# Reading a minibinder's interface with a Pseudomonadaceae antitoxin domain

The starting design is a helical minibinder of 80 residues that lays its fourth helix against the target, with support from helices 2 and 3. The target is an antitoxin Xre/MbcA/ParS-like toxin-binding domain-containing protein from Pseudomonadaceae.

Target sequence: MDQSSAASSRSSNVAANPMQVLLNERVDPDDPLAVYRLIEVGLAPEDVLRLVDAVELLKDKAVLAKVIGMTERTLRHRAKAQRMALTSDQSSKVMRFAEILSKAEEVLGSREAAERWLVKPLFGFEGRTPLDLLCNSFGERMLEDLLTRIEFGVYQ

Starting design: GYDVKFYAKLNTDKQLEILKIMVEELSEMIKTGASEEAIQKLIREIQEFFNLLEPKFDNEPDPEKRFEFKVIYYFFQKLQ

Folding the sequences together gives this model.
Amino acid sequence: MDQSSAASSRSSNVAANPMQVLLNERVDPDDPLAVYRLIEVGLAPEDVLRLVDAVELLKDKAVLAKVIGMTERTLRHRAKAQRMALTSDQSSKVMRFAEILSKAEEVLGSREAAERWLVKPLFGFEGRTPLDLLCNSFGERMLEDLLTRIEFGVYQ
Amino acid sequence: GYDVKFYAKLNTDKQLEILKIMVEELSEMIKTGASEEAIQKLIREIQEFFNLLEPKFDNEPDPEKRFEFKVIYYFFQKLQ
């Protein structure tokens, strides 16, 4: 019986960010080793489905396939049949998406603004959107660098 | 050259548009091998414009406009 989930439910706020939605108090998002271990084990499809419910973009089949490489139907089958965890690679992709969206939400002030930003061409990237950039590791690094610099105010 | 002091008097939507145009021009000049003198002149004009605009955008109430200003500056820095 998992008492830590119940004990922590009050610490979740009404505006739970995408990382908090995905992790569901299973691990502390500020503990990078705990997050690393969760990716090693693989995310539960139920947790990914909770993120899909919370993020309008992920309700689009093409976006969901782009982010994690599987369909909502496949996620639901995994949740029902044998509760098969996602692979480490799939889990890493979902985690990076949730992390980027969480950072964008903080900087832009709302989930809605962050989701709009993800699908608008990003200035300087030849018409690519942030969602496009999340498809490879160099794009992910550039987005993390950008958001980190903007969050900490180093634009001078 | 760009008349950045005149542009600093325009509204923020126009200023963001002009910044993007200037930084895209810089990117094209670097890509096509324009003279170092021309590149440095444009860099100075872009930086002057950012310096004039920074107080205005620091006080901009729309977080999406503040964010866009910082994204343009980020790309400008990456070109150098």

Every structure and effect described here comes from a computed model of the complex, not from measurement.

Binder Phe67 sits in a hydrophobic patch formed by target Val107, Leu108, Trp117, Leu147 and Ile150. Binder Lys20, Val23, Glu24, Ile72 and Phe75 surround Phe123 on a target loop, while binder Glu54, Phe69, Lys70 and Tyr73 meet Tyr155 in the target's tail. Salt bridges join binder Glu64 to target Arg116 and binder Lys78 to target Asp145.

Each trial changes the parent sequence, meaning the best binder so far, and is compared with it.

## 1. Phe67Asp + Ile72Tyr

What happens when helix 4 takes an acid and a new ring together?

Prediction: The variant scores far below the parent sequence and is dropped. Phe67 had filled the target's hydrophobic patch and Ile72 had touched target Phe123, but now the binder cannot be placed reliably. A buried charge or a crowded ring could be responsible; this trial cannot separate them.

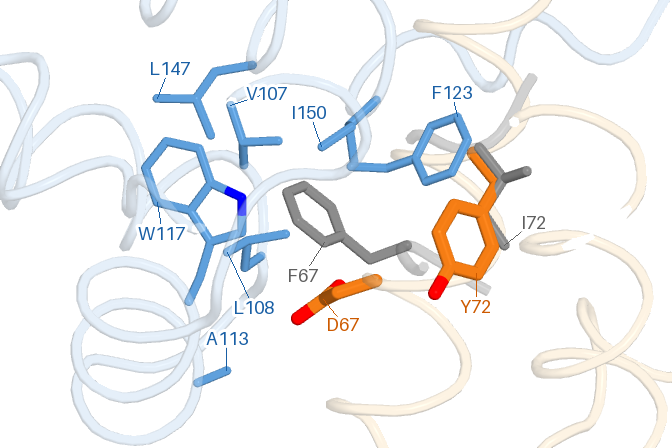
Phe67Asp + Ile72Tyr, with old side chains in gray, new ones in orange and target residues, including Leu108, Trp117 and Phe123, in blue. Dashes in these pictures mark polar contacts in a single prediction; the description keeps to bonds found in a majority of the models.

## 2. Glu24Asn + Phe75Val

How does the binder respond to smaller side chains on helices 2 and 4?

Prediction: The pair is expected to enhance affinity, and both changes carry forward. Both positions still touch target Phe123, and Val75 keeps the contact with target Gly124. Less bulk or less charge may let this loop settle more comfortably, though neither change can take the credit alone.

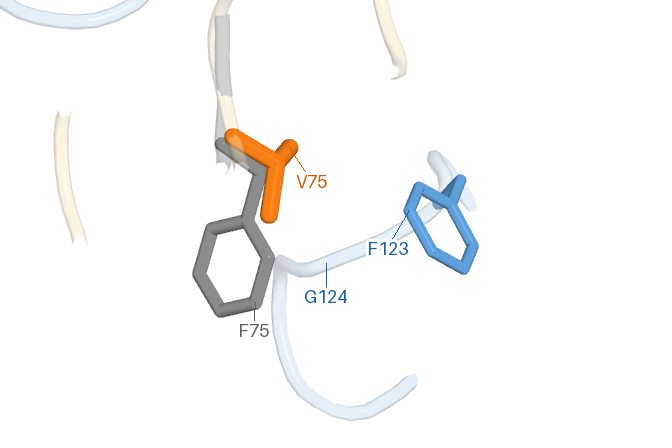
Phe75Val beside target Phe123 and Gly124.

## 3. Gln77Tyr

Does an aromatic ring near the end of helix 4 matter?

Prediction: The variant scores about level with the parent sequence, so Gln77 stays. The glutamine only grazes target Arg149, and tyrosine finds no lasting contact, so its extra surface apparently goes unused.

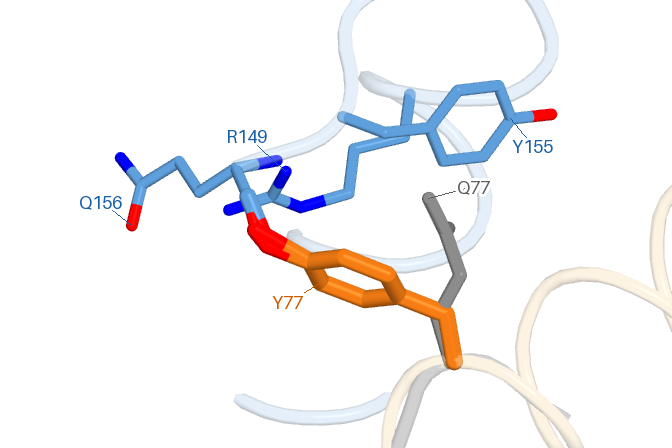
Gln77Tyr with target Arg149, Tyr155 and Gln156.

## 4. Pro61Lys

What follows when a loop proline becomes a flexible, charged lysine?

Prediction: Expected affinity is essentially unchanged, and Pro61 remains. Neither residue makes steady contact with the target from this binder loop, which probably leaves the new charge without a partner.

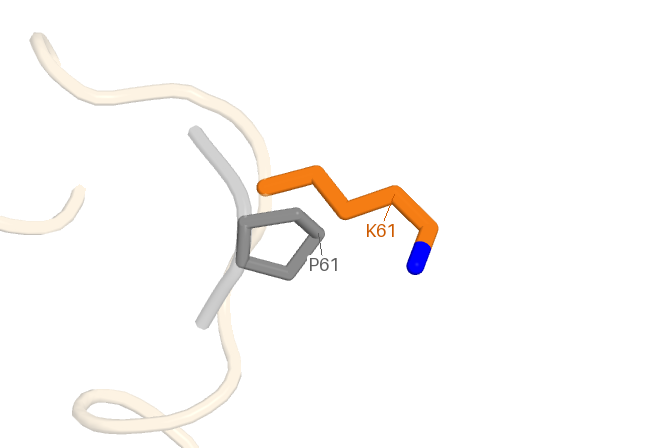
Pro61Lys, with no target residue close enough to draw.

## 5. Asn24Leu

Which suits this helix 2 position, an amide or a hydrocarbon of similar size?

Prediction: Leucine scores below asparagine and is set aside. Both rest against target Phe123, so the contacts do not explain the difference. An aromatic neighbour is no guarantee that a more hydrophobic side chain will help.

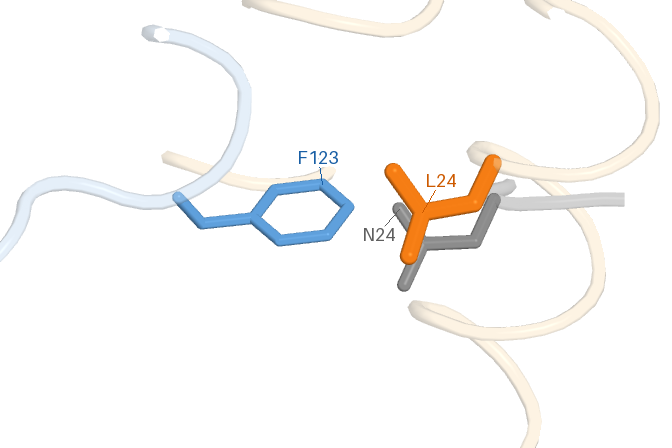
Asn24Leu next to target Phe123.

## 6. Thr12Leu + Val71Gln

Suppose helix 2 loses a polar group while helix 4 gains one: what is the net effect?

Prediction: The two designs score about the same, and the parent sequence stands. Binder position 12 has no stable target contact either way. Val71 lightly brushes target Leu122, Phe123, Leu146 and Ile150, whereas Gln71 leans on Leu146 and hydrogen-bonds to the Phe123 backbone. The cost of stripping water from the amide may cancel the benefit of that bond.

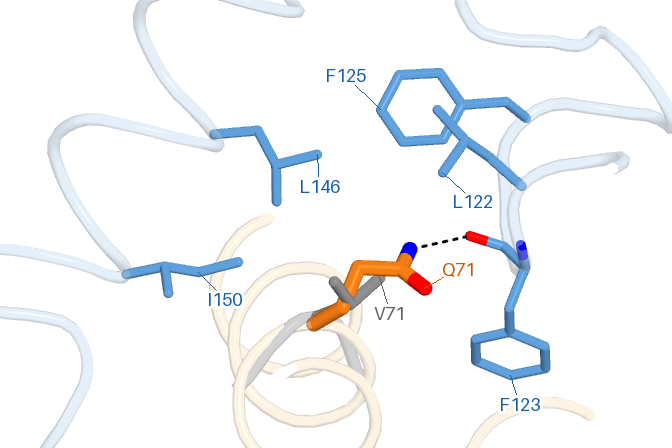
Val71Gln among target Leu122, Phe123, Phe125, Leu146 and Ile150.

## 7. Lys20Phe + Val71Tyr

What do new aromatic rings on helices 2 and 4 bring?

Prediction: They are expected to reduce affinity sharply, and neither is kept. Phe20 touches target Phe123 as lysine did. Tyr71 presses against target Leu122, Phe123 and Leu146 and hydrogen-bonds to the Phe123 backbone, but binder Ile72 loses that phenylalanine and binder Val75 loses target Gly124. The added bulk may push the loop out of its seat.

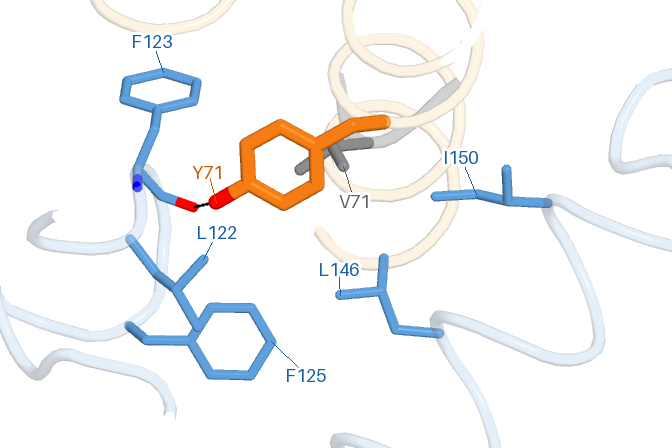
Val71Tyr with target Leu122, Phe123, Phe125, Leu146 and Ile150.

## 8. Tyr2Arg

Is the target sensitive to a positive charge near the binder's amino terminus?

Prediction: Arginine scores on a par with tyrosine, which stays. This loop position has no persistent contact with the target in either form.

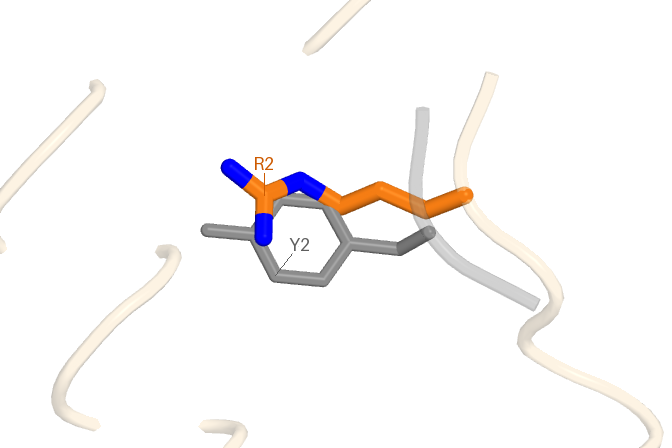
Tyr2Arg, with no target residue within drawing distance.

## 9. Tyr74Gln

How does glutamine compare with tyrosine on helix 4?

Prediction: The change is expected to reduce affinity, so Tyr74 is retained. The tyrosine lies against target Asp145, Leu146 and Arg149 and hydrogen-bonds to Asp145. Glutamine keeps Leu146 and Arg149 but loses the aspartate, plausibly for lack of reach. A new salt bridge between binder Glu64 and target Lys120 does not make up the difference.

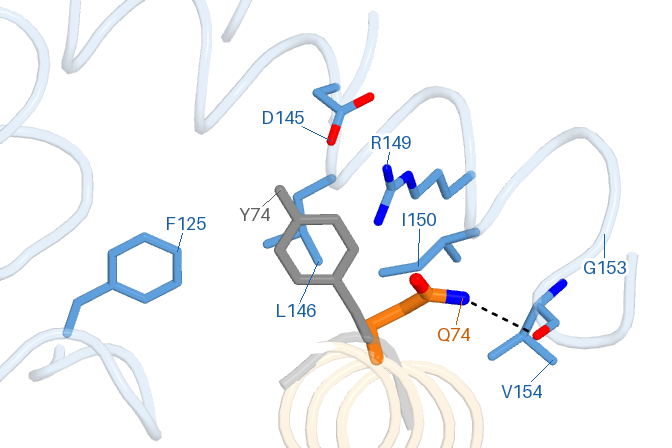
Tyr74Gln with target residues including Asp145, Leu146 and Arg149.

## 10. Phe67Val

What if this helix 4 residue shrinks but stays hydrophobic?

Prediction: Valine scores above phenylalanine and enters the parent sequence. It holds target Leu108, Trp117 and Ile150 while giving up Val107 and Leu147. Binder Lys70 gains a hydrogen bond to the target Ile150 backbone, binder Val71 closes on target Leu146, and binder Glu64 exchanges a contact with target Ala113 for a salt bridge to Lys120. The smaller side chain may let the whole helix seat better.

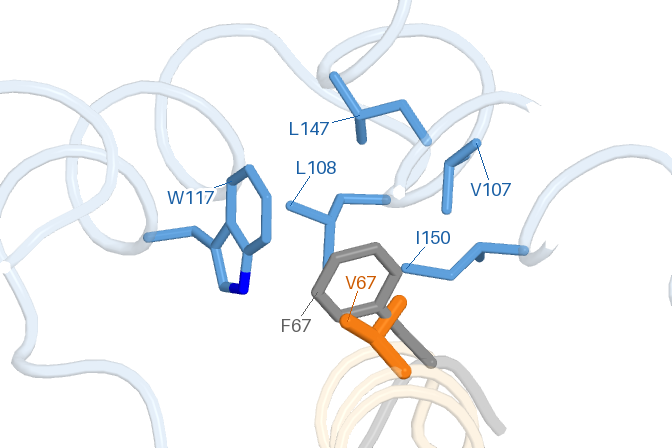
Phe67Val facing target Val107, Leu108, Trp117, Leu147 and Ile150.

## 11. Arg66Tyr + Tyr74Val

What comes of adding a tyrosine to helix 4 and removing another two turns along?

Prediction: This variant scores below the parent sequence and is discarded. Arg66 skims target Val107, and Tyr66 has no steady partner. Val74 keeps target Leu146 and Arg149 but loses Phe125 and the hydrogen bond to Asp145. Binder Glu54 and Tyr73 also release target Tyr155, and binder Lys70 loses its backbone bond. Trial 9 makes position 74 the likelier cause, though position 66 may contribute.

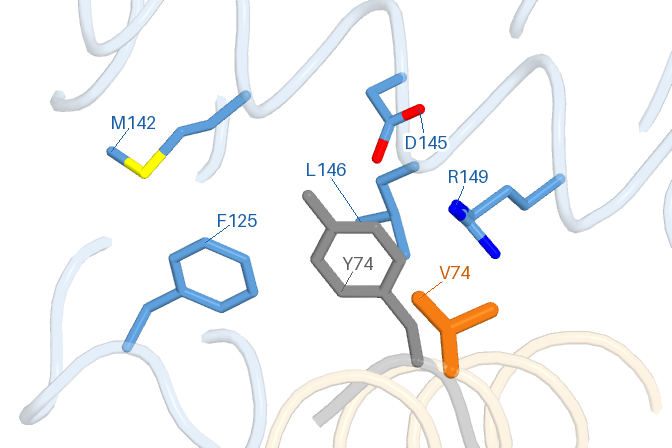
Tyr74Val near target Phe125, Met142, Asp145, Leu146 and Arg149.

## 12. Phe69Val + Val75Thr

Where does helix 4 stand with one ring fewer and one hydroxyl more?

Prediction: No clear shift in affinity is expected, and neither change is adopted. Binder position 69 only brushes target Tyr155 with either residue. Thr75, shaped much like valine, keeps target Phe123 and Gly124 and adds a hydrogen bond to the Phe123 backbone, while binder Tyr73 gains one to the target Gln156 backbone. These bonds may simply replace bonds to water.

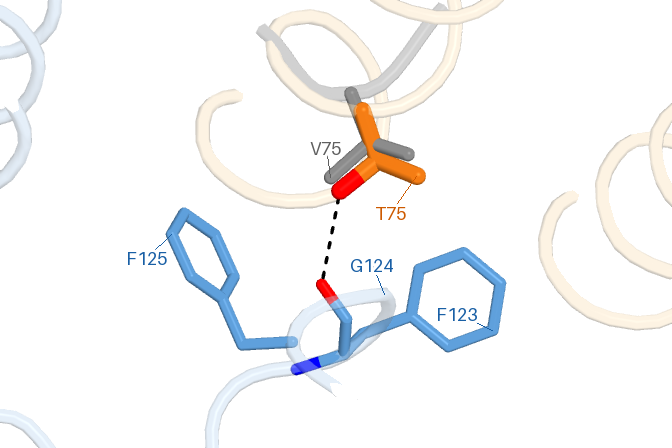
Val75Thr alongside target Phe123, Gly124 and Phe125.

## 13. Ile72Leu

How much does it matter where this helix 4 side chain branches?

Prediction: Leucine scores far below its isomer, so Ile72 stays. Both touch target Phe123, and the contacts alone do not account for so large a drop. One possibility is that branching next to the backbone gives the shape needed between the target's ring and the binder's own helices.

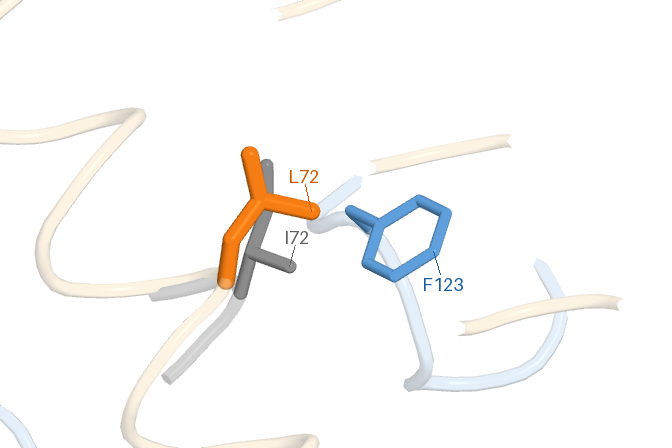
Ile72Leu against target Phe123.

## 14. Ile72Trp

And what does tryptophan do at the same position?

Prediction: It is expected to reduce affinity greatly, leaving the parent sequence as it is. Where isoleucine had rested on target Phe123, the tryptophan variant yields no dependable arrangement of the complex. The indole is probably too large for the space.

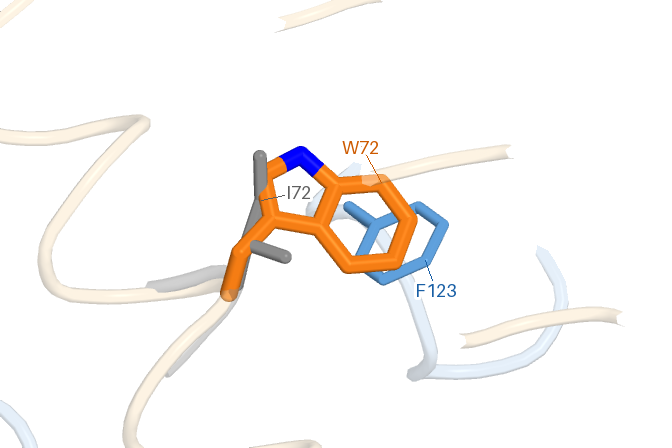
Ile72Trp laid onto the earlier design's pose, with target Phe123.

## 15. Glu54Ile

What is the effect of exchanging an acid on helix 3 for a branched hydrocarbon?

Prediction: The exchange is expected to enhance affinity and carries forward. Both residues contact target Tyr155, but isoleucine presumably offers the ring a better nonpolar surface, with no charge to shield from water. Binder Lys70 and Tyr73 also gain contact with target Val154, suggesting a snugger fit for the tail.

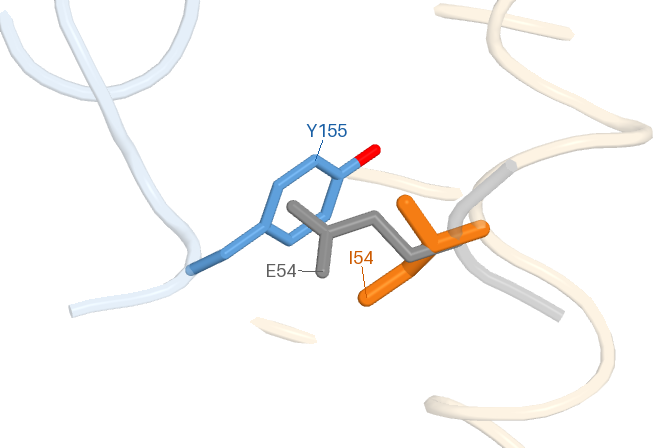
Glu54Ile beside target Tyr155.

## 16. Asp58Lys

One turn along helix 3, what does reversing a charge do?

Prediction: The lysine variant scores below the parent sequence, and Asp58 is kept. Aspartate hydrogen-bonds to target Tyr155, whereas lysine merely lies against it. A carboxylate can accept a bond from the tyrosine hydroxyl and a charged amine cannot, which may explain the loss.

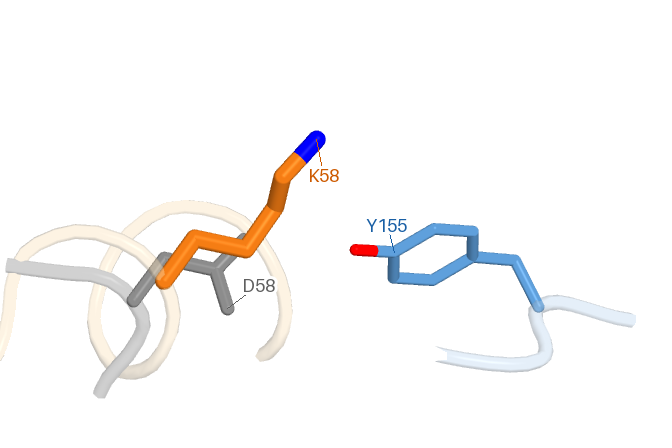
Asp58Lys next to target Tyr155.

## 17. Ile72Val + Tyr73Phe

What happens when neighbours on helix 4 give up a methyl and a hydroxyl?

Prediction: The pair scores roughly even with the parent sequence and is not taken up. Val72 still meets target Phe123 and shares isoleucine's branch point, consistent with the shape argument in trial 13. Phe73 stays against target Val154 and Tyr155 without tyrosine's hydrogen bond to the Tyr155 backbone, so that bond seems dispensable here.

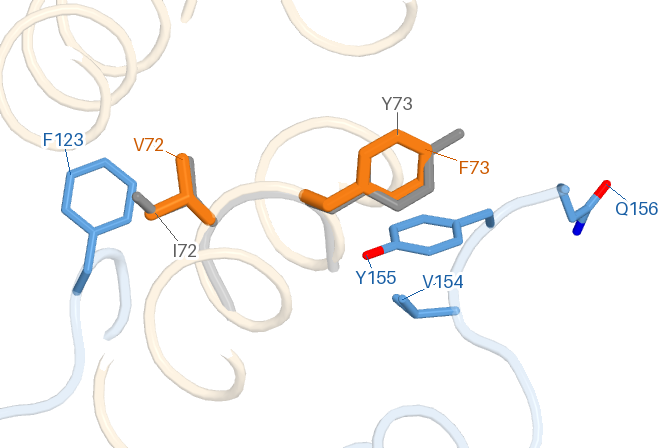
Ile72Val + Tyr73Phe with target Phe123, Val154, Tyr155 and Gln156.

## 18. Thr32Lys

Does an added positive charge on helix 2 register?

Prediction: Modelled affinity stays about the same, and so Thr32 remains. Neither side chain engages the target in a sustained way.

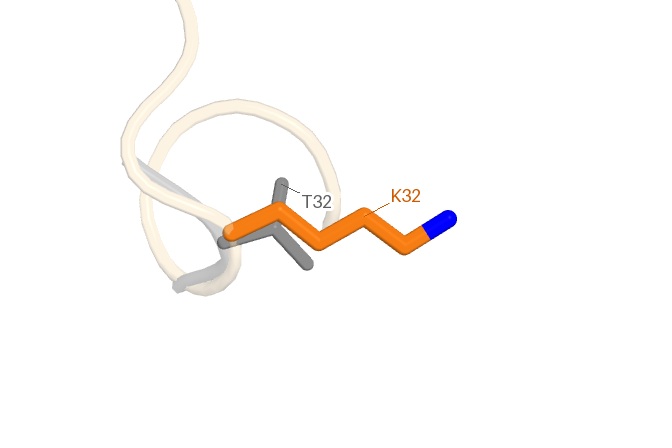
Thr32Lys, with no target residue near enough to show.

## What the predictions favor

The best design overall comes from trial 15. It carries Glu24Asn + Glu54Ile + Phe67Val + Phe75Val and scores far above the start, with a confidently predicted interface.

Final design: GYDVKFYAKLNTDKQLEILKIMVNELSEMIKTGASEEAIQKLIREIQEFFNLLIPKFDNEPDPEKRVEFKVIYYVFQKLQ

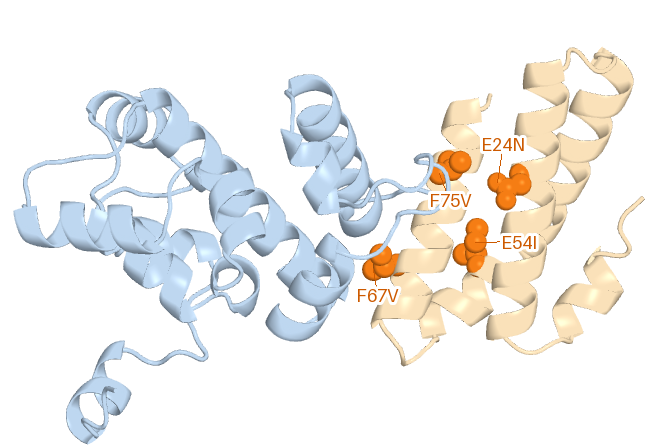
The final complex, with the target in pale blue, the binder in pale orange and side chains that differ from the start as orange spheres.

Around target Phe123, the predictions favor a closely fitted cradle of binder Lys20, Val23, Asn24, Ile72 and Val75. Position 72 appears especially selective: isoleucine suits it and valine is tolerated in a paired change, while leucine and tryptophan score far below. Position 24 prefers asparagine to leucine.

At the target's Leu108, Trp117 and Ile150 patch, a compact hydrophobic residue at binder position 67 is favored over phenylalanine. Binder Tyr74 supplies a ring for target Leu146 and Arg149 and a hydroxyl for Asp145. Binder Glu64 and Lys78 provide flanking salt bridges, although no trial tests them.

At target Tyr155, the favored partners are a nonpolar residue at binder position 54 and a hydrogen-bond acceptor at 58, alongside binder Lys70 and a ring at 73.

The predictions argue against crowding the target's Phe123 loop with aromatic rings, shortening binder Tyr74, reversing the charge of binder Asp58 and, less certainly, burying an acid at binder position 67. Across these variants, fit appears to matter more than added bulk or extra hydrogen bonds.